Nanobody variants against an excisionase family DNA binding protein

The target was a bacterial excisionase family DNA binding protein.

Target sequence: MRSAPKPASVTIAELAEQWGCSDKTVRRLISSGQLPAYRVGKRLIRILQEDADSFARRIPSAKVVA

Starting nanobody sequence: QVQLVESGGGLVQPGGSLRLSCAASGRDVSLFSRYALAWFRQAPGQGLEAVATIDSSGSETYYADSVKGRFTISRDNSKNTLYLQMNSLRAEDTAVYYCAAIEEDSSYDGYWGQGTLVTVSS

Here is the predicted structure of the unmutated complex.
Amino acid sequence: MRSAPKPASVTIAELAEQWGCSDKTVRRLISSGQLPAYRVGKRLIRILQEDADSFARRIPSAKVVA
Amino acid sequence: QVQLVESGGGLVQPGGSLRLSCAASGRDVSLFSRYALAWFRQAPGQGLEAVATIDSSGSETYYADSVKGRFTISRDNSKNTLYLQMNSLRAEDTAVYYCAAIEEDSSYDGYWGQGTLVTVSS
Repeated sequence: MRSAPKPASVTIAELAEQWGCSDKTVRRLISSGQLPAYRVGKRLIRILQEDADSFARRIPSAKVVA
Repeated sequence: QVQLVESGGGLVQPGGSLRLSCAASGRDVSLFSRYALAWFRQAPGQGLEAVATIDSSGSETYYADSVKGRFTISRDNSKNTLYLQMNSLRAEDTAVYYCAAIEEDSSYDGYWGQGTLVTVSS
């Protein structure tokens, strides 16, 4: 669910599963600045679902997104 | 169920400070200390942005680059309350600020407040 009242977010592993790609692919998109993400705790990275959906809509051939 | 209510928003001049509070209540409020907490914001016409996070113990924090050095997140688990100290405010900090409780395990579910408006304007 995007916008208020509650944020929806996913981990790198959950997004990789959702997109049908590797964790490494998601990490690369984050490190290159193409996919916004934020940290929770020491090592957990989360991605807002609306940012993930927005990114997926920008991919012309969608080979990363099943 | 946990209810989150933000307060402390208002009108402030650039360079000013505000402290936001988020009070947790409800029948499951005893679980407050188990959640990671976050402040998100949404400026007019823009998407949601994660501002700062804090883990369940309060020992690990994260800040968006846009607020590092100016904002401080903290929590008091004995009072079931989350705080955001905002210093050196800028016009671009104008937004509705939302408190969120997030399970540290992966989940689409969480708890979200109704928001408090911060307006930074001369």

All structures and binding outcomes here were predicted by computation, and none was measured.

1. Tyr108Asp replaced a residue in the binder's CDR3 that had no consistent contact with the target. The predicted binding verdict was an improvement, and the variant became the baseline. Asp108 made no lasting contact either, and binder Trp112 stopped packing against target Ala4. The contacts did not explain the gain.

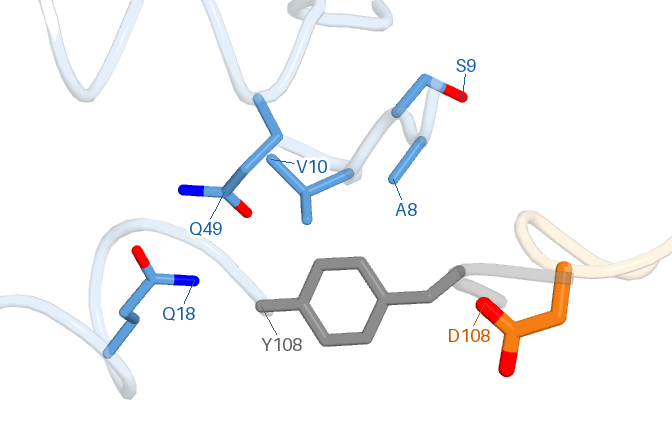
Tyr108Asp, with the old side chain in gray, the new one in orange, and target Ala8, Ser9, Val10, Gln18 and Gln49 in blue. These views use one predicted model apiece and draw its polar contacts as dashes; the discussion ignores those that don't recur across predictions.

2. Asp55Tyr changed a CDR2 residue that grazed target Gly41. With this mutation in place, predicted binding was far weaker than for the baseline. No reliable pose emerged, so new contacts could not be assigned. The bulky ring may have lacked room beside the target loop, or CDR2 may have needed the aspartate to hold its shape.

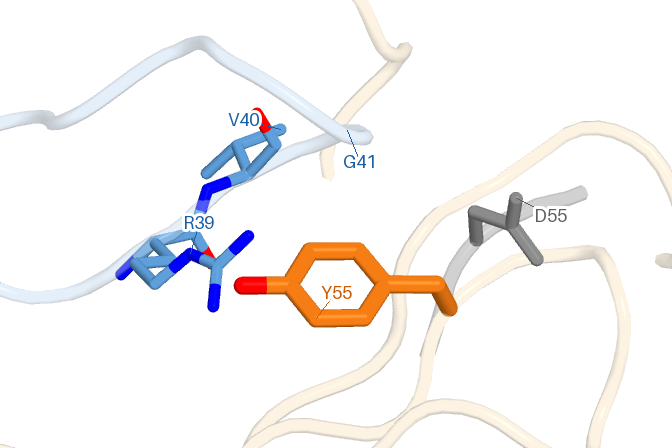
Asp55Tyr, shown with target Arg39, Val40 and Gly41.

3. Ile102Leu altered a CDR3 residue that lightly touched target Arg46. Against the target, the variant was predicted to perform better than the baseline, and the mutation was kept. Leu102 brushed target Tyr38, Val40 and Arg46. Binder Ser107 gained packing against target Val10, while binder Trp112 lost its contact with target Lys6. Leucine branches farther from the backbone than isoleucine, which probably helped it reach the nonpolar side chains of the target strand.

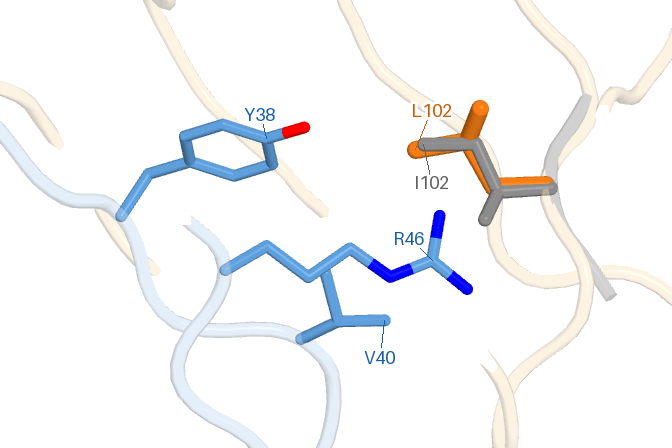
Ile102Leu, shown with target Tyr38, Val40 and Arg46.

4. Glu60Asp + Leu102Ala shortened two binder side chains. Glu60, in CDR2, had formed a salt bridge with target Arg39 and packed against Gly41 and Lys42, while Leu102 had brushed target Tyr38, Val40 and Arg46. Owing to the pair, the modelled complex weakened greatly and could not be placed with confidence. Lost reach at either position was a plausible cause, but this variant did not separate them.

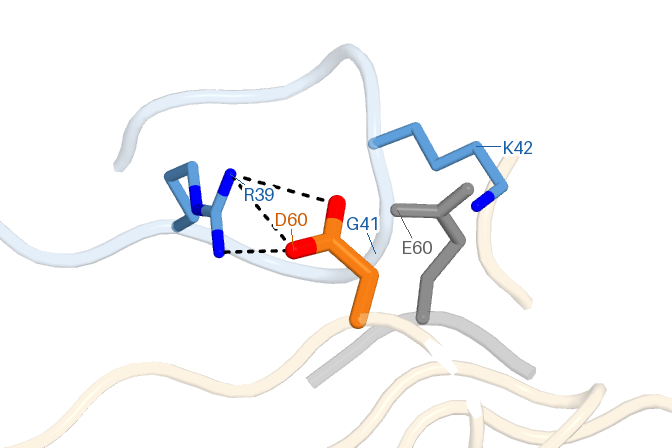
The Glu60Asp mutation, shown with target Arg39, Gly41 and Lys42.

5. Ala36Val + Ser107Asn changed CDR1 and CDR3. Ala36 had just reached target Val40. Ser107 had packed against target Val10 and hydrogen-bonded to target Glu14 and the Ser9 backbone. The predicted effect, relative to the baseline, was to reduce binding. Val36 packed against Val40, but Asn107 kept only the Glu14 bond. Binder Glu60 also lost target Gly41, and binder Glu103 lost its backbone bond to target Arg46. The losses may have outweighed the added packing, though neither mutation could be singled out.

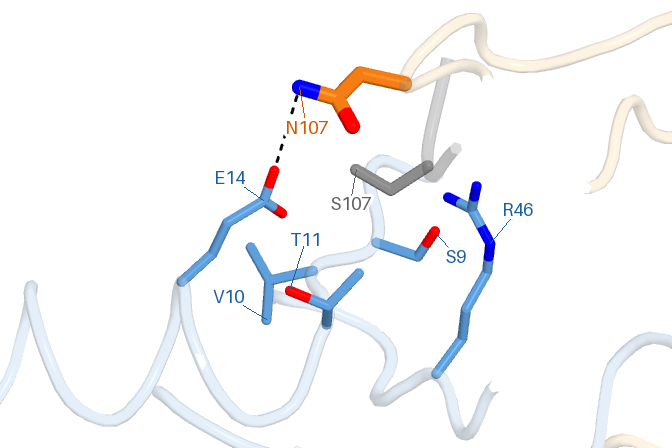
The Ser107Asn mutation, shown with target Ser9, Val10, Thr11, Glu14 and Arg46.

6. Glu103Trp replaced a CDR3 residue whose backbone hydrogen-bonded to target Arg46. The computed verdict was that binding held steady, and the baseline was retained. Trp103 made the same bond. Because the contact used the main chain, the size and charge of the side chain probably mattered little.

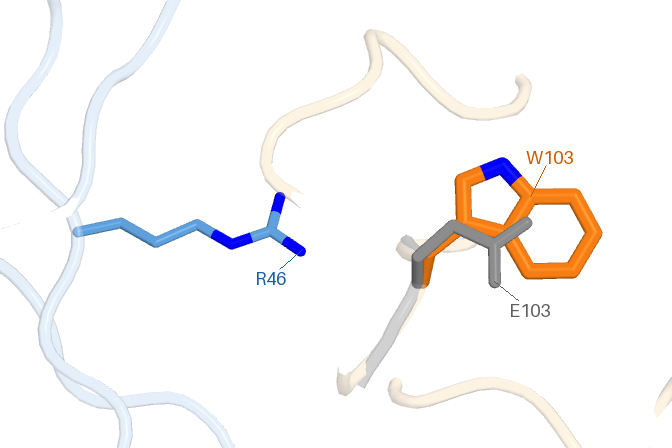
Glu103Trp, shown with target Arg46.

7. Thr53Tyr + Glu60Leu changed two CDR2 residues. Thr53 had hydrogen-bonded to the backbone of target Arg39, while Glu60 had paired with that arginine's charge and rested against target Gly41 and Lys42. With both in place, expected binding was much weaker than for the baseline. The prediction gave no dependable arrangement of the complex. Crowding by tyrosine, loss of the acidic group, or both could have been responsible.

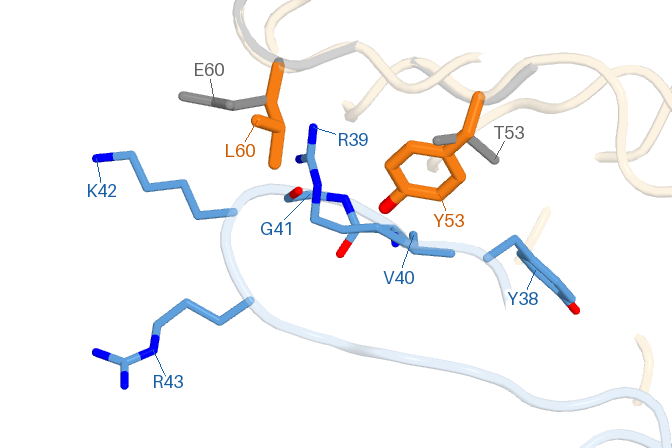
Thr53Tyr + Glu60Leu laid onto the baseline pose, with target Tyr38 through Arg43.

8. Glu60Asp + Glu103Tyr replaced two binder glutamates, the first contacting target Arg39, Gly41 and Lys42, the second bonded through its backbone to target Arg46. In the prediction, the variant performed on par with the baseline, and it was not adopted. Asp60 lost the salt bridge but kept the packing, and Tyr103 kept the backbone bond. Neither the bridge nor the side chain at 103 appeared essential.

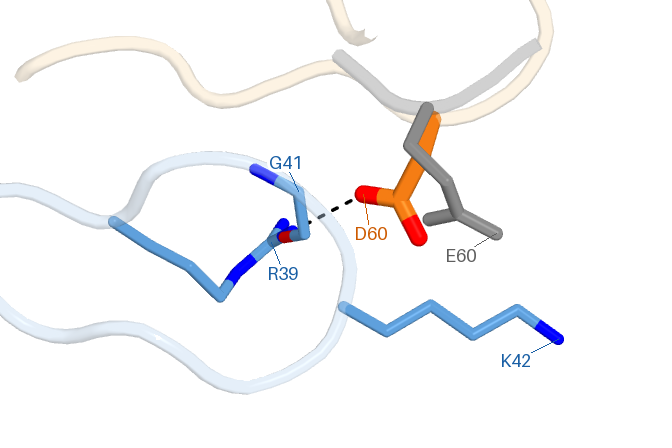
The Glu60Asp mutation of this pair, shown with target Arg39, Gly41 and Lys42.

9. Leu102Tyr + Ser107Arg enlarged two CDR3 residues. Leu102 had grazed target Tyr38, Val40 and Arg46, and Ser107 had contacted target Ser9, Val10 and Glu14. Owing to these mutations, the predicted complex weakened sharply. Tyr102 packed against Val40 and Arg46. Arg107 kept the Ser9 bond, packed against target Thr11 and Glu14, and formed a salt bridge with Glu14, but lay close to the positive charge of Arg46. Binder Asp55 gained packing against target Gly41 and a salt bridge with Lys42, while binder Glu60, Tyr62 and Glu103 lost contacts with target Gly41, Arg39 and Arg46, respectively. Charge repulsion or displacement by the larger side chains may have outweighed the new salt bridges.

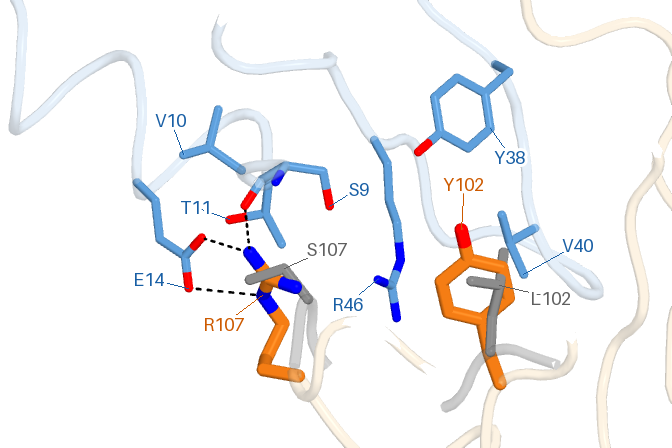
Leu102Tyr + Ser107Arg, shown with target Ser9, Val10, Thr11, Glu14, Tyr38, Val40 and Arg46.

10. Glu60Asp alone shortened the binder residue that bridged to target Arg39 and lay against Gly41 and Lys42. It did essentially nothing to predicted binding, and Glu60 stayed. Asp60 again preserved the packing without the salt bridge, suggesting that the bridge was dispensable. This also pointed to Leu102Ala as the likely source of the loss in variant 4.

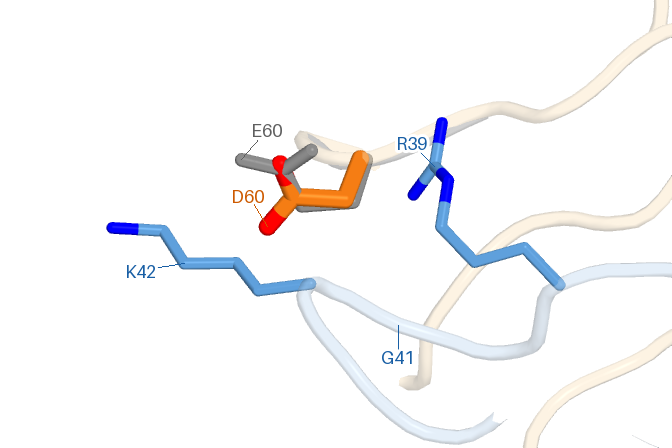
Glu60Asp alone, shown with target Arg39, Gly41 and Lys42.

11. Tyr62Phe removed the hydroxyl from a CDR2 residue that hydrogen-bonded to the backbone of target Ala37 and packed against Tyr38 and Arg39. The verdict on predicted binding was no real change, and the baseline stood. Phe62 lost the bond and retained the packing, so the ring seemed to be the useful part.

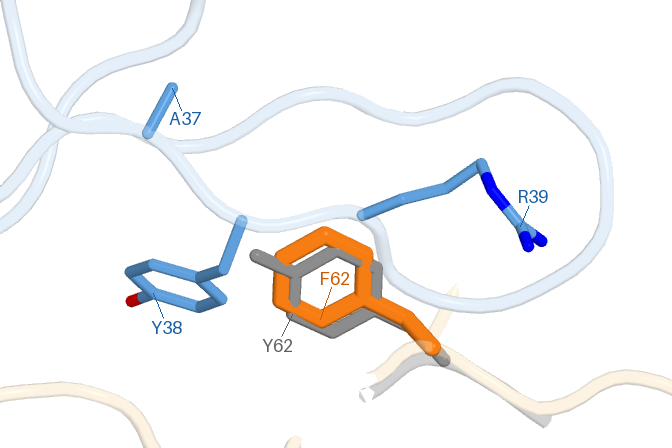
Tyr62Phe, shown with target Ala37, Tyr38 and Arg39.

12. Thr61Ile + Leu102Ala changed a CDR2 residue bonded through its backbone to target Arg39, along with the CDR3 leucine beside target Tyr38, Val40 and Arg46. With the pair in place, modelled binding was far weaker than for the baseline. No trustworthy pose was found. Leu102Ala was the likelier cause, since it was shared with variant 4, but a contribution from Thr61Ile could not be excluded.

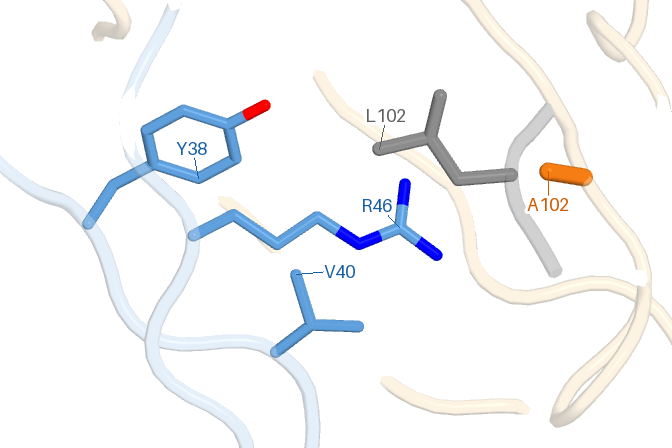
Leu102Ala, with the variant laid onto the baseline pose beside target Tyr38, Val40 and Arg46.

13. Glu60Leu put a nonpolar residue in place of the binder glutamate that contacted target Arg39, Gly41 and Lys42. The variant was predicted to perform worse than the baseline. Leu60 kept only the Lys42 contact, although binder Leu102 and Glu104 gained packing against target Val40 and Gly41, respectively. Since aspartate had been tolerated, this basic stretch of the target probably favored an acidic or polar neighbor even without a salt bridge. The decline was smaller than in variant 7, suggesting that Thr53Tyr had added harm there.

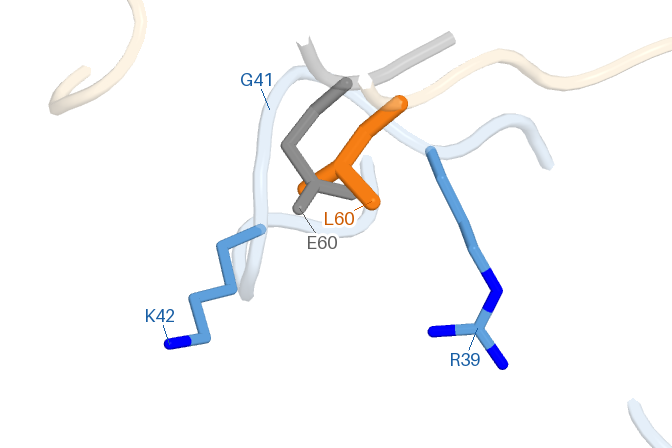
Glu60Leu, shown with target Arg39, Gly41 and Lys42.

14. Asp108Asn neutralized a CDR3 residue that, in this baseline, made marginal contact with target Arg46. The modelled complex held together about as well as before, and Asp108 was retained. Asn108 made the same faint contact. Negative charge was therefore unlikely to explain the gain in variant 1, which may have come from exchanging a large ring for a small polar group.

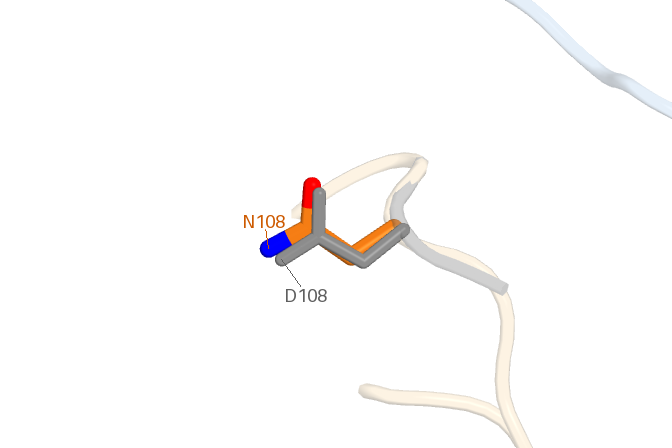
Asp108Asn, with no target residue near enough to be drawn.

15. Glu104Ile replaced a CDR3 residue that skimmed target Val40, Leu44 and Arg46. Its computed effect was to reduce binding relative to the baseline. Ile104 packed against Val40 but no longer reached the other two, and binder Ser107 lost its contacts with target Val10 and Glu14. The branched, nonpolar residue may have shifted CDR3 or removed a favorable charge near Arg46.

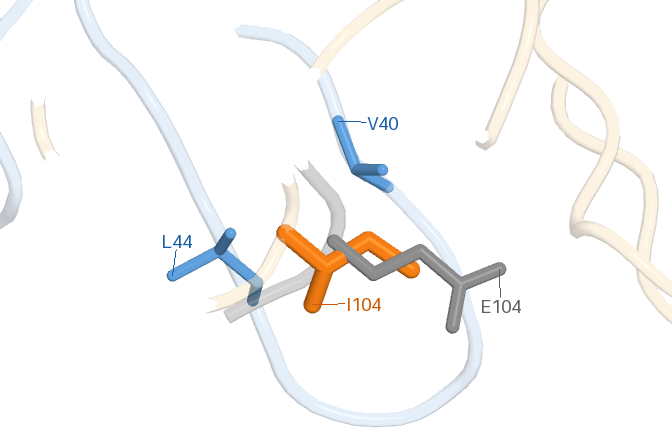
Glu104Ile, shown with target Val40 and Leu44.

16. Leu102Asp introduced an acid where the binder's leucine had lightly touched target Tyr38, Val40 and Arg46. The predicted verdict was much worse binding, and no pose could be assigned with confidence. Any attraction to Arg46 was probably outweighed by the cost of burying a charge beside Tyr38 and Val40. Together with the alanine variants, this suggested that leucine mattered more than its light contacts implied.

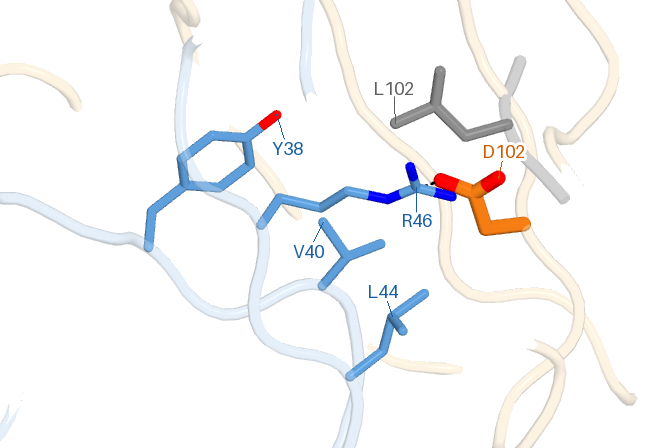
Leu102Asp, shown with target Tyr38, Val40, Leu44 and Arg46.

17. Leu31Arg changed a CDR1 residue with no persistent target contact. With it in place, expected binding was about the same as for the baseline, and it was not kept. Arg31 also stayed out of the interface, which probably explained the tolerance. Binder Ser107 lost its packing against target Val10 at no apparent cost.

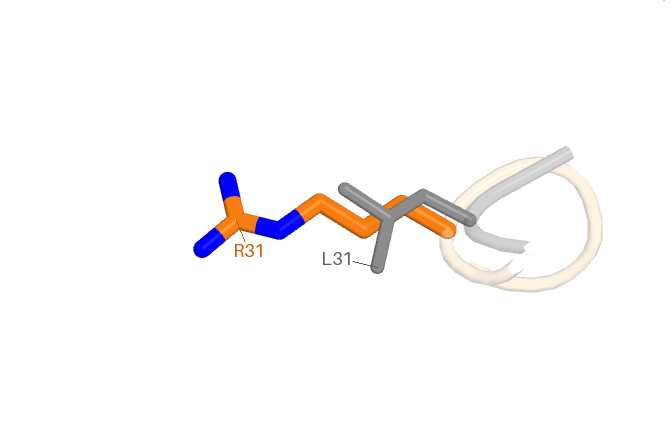
Leu31Arg, with no target residue close enough to appear.

18. Tyr62Asp removed the binder ring that lay against target Tyr38 and Arg39, along with its hydrogen bond to the target Ala37 backbone. Against the target, the modelled variant performed worse than the baseline. Asp62 packed against Arg39 and bonded to its backbone, but lost Tyr38. Phenylalanine had given up the Ala37 bond without penalty, so the missing aromatic packing was the likely cause.

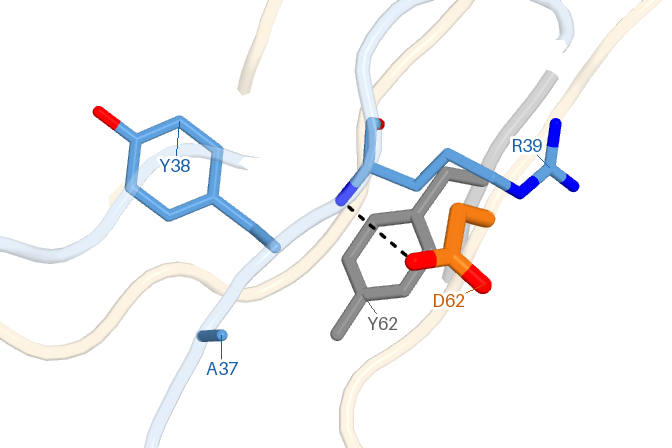
Tyr62Asp, shown with target Ala37, Tyr38 and Arg39.

19. Ala36Leu + Ser106Gly changed the CDR1 alanine that just reached target Val40 and a CDR3 serine whose backbone bonded to target Arg46. Owing to the pair, the predicted complex strengthened, and both mutations were kept. Leu36 packed against Val40, and Gly106 retained the backbone bond. Binder Asp105 gained a backbone bond to Arg46 as binder Glu103 lost its own. Binder Trp112 regained target Lys6, and binder Ser107 lost target Val10 and Glu14. Fuller packing at Val40 or a more flexible CDR3 could have helped, but neither mutation was tested alone.

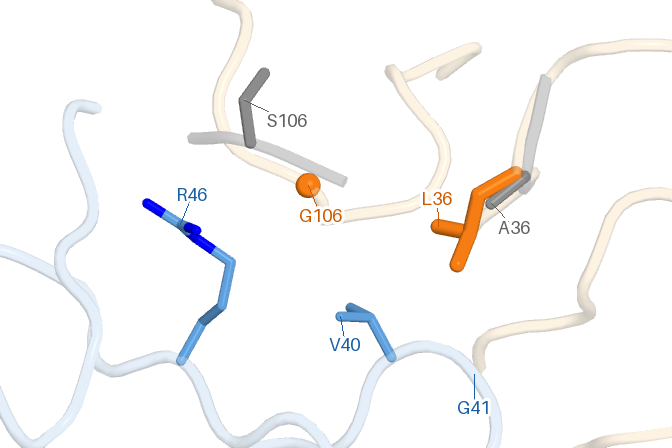
Ala36Leu + Ser106Gly, with the old binder laid onto the new pose beside target Val40, Gly41 and Arg46.

The best design carried Ala36Leu + Ile102Leu + Ser106Gly + Tyr108Asp. It was predicted to bind far better than the starting nanobody, and its interface was modelled with moderate confidence.

Final sequence: QVQLVESGGGLVQPGGSLRLSCAASGRDVSLFSRYLLAWFRQAPGQGLEAVATIDSSGSETYYADSVKGRFTISRDNSKNTLYLQMNSLRAEDTAVYYCAALEEDGSDDGYWGQGTLVTVSS

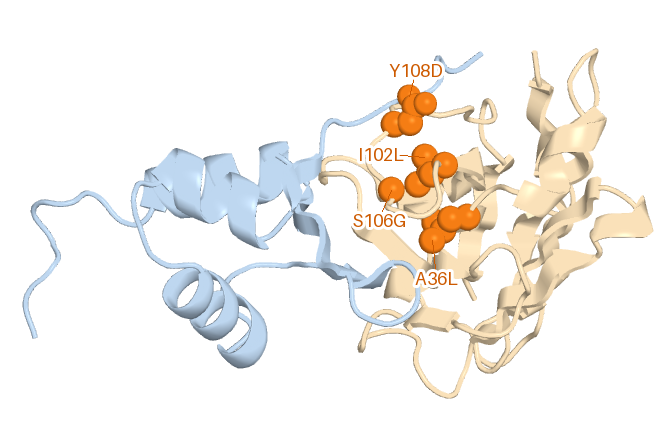
The whole final complex, with the target in pale blue, the binder in pale orange, and side chains that differ from the start as orange spheres.

The predictions favored a binder that covered target Tyr38 and Val40 with nonpolar groups and made backbone-mediated hydrogen bonds with target Arg39 and Arg46. On the binder, this meant leucine at 102, an aromatic ring at 62, and an acidic residue of either length at 60. Thr53 and Thr61 supplied the bonds to Arg39, and the backbones of Asp105 and Gly106 those to Arg46. A small polar residue was preferred at 108, and Leu36 and Gly106 were favored as a pair. Positions 31 and 103 tolerated the changes tried.

The binder's framework also carried part of the modelled interface, though it was never varied. Its Phe40 and Ala50 met target Tyr38, its Leu48, Tyr98 and Trp112 covered target Pro5 through Pro7, and its Val96, Gln114 and Gly115 contacted target Arg2.

The predictions disfavored aspartate, and probably alanine, at binder position 102, loss of the ring at 62, nonpolar replacements at 60 or 104, and tyrosine at 55 and probably 53. Larger residues at 107 fared poorly too, but were tried only alongside other mutations. Overall, well-fitted packing around the target strand appeared to count for more in predicted binding than added salt bridges.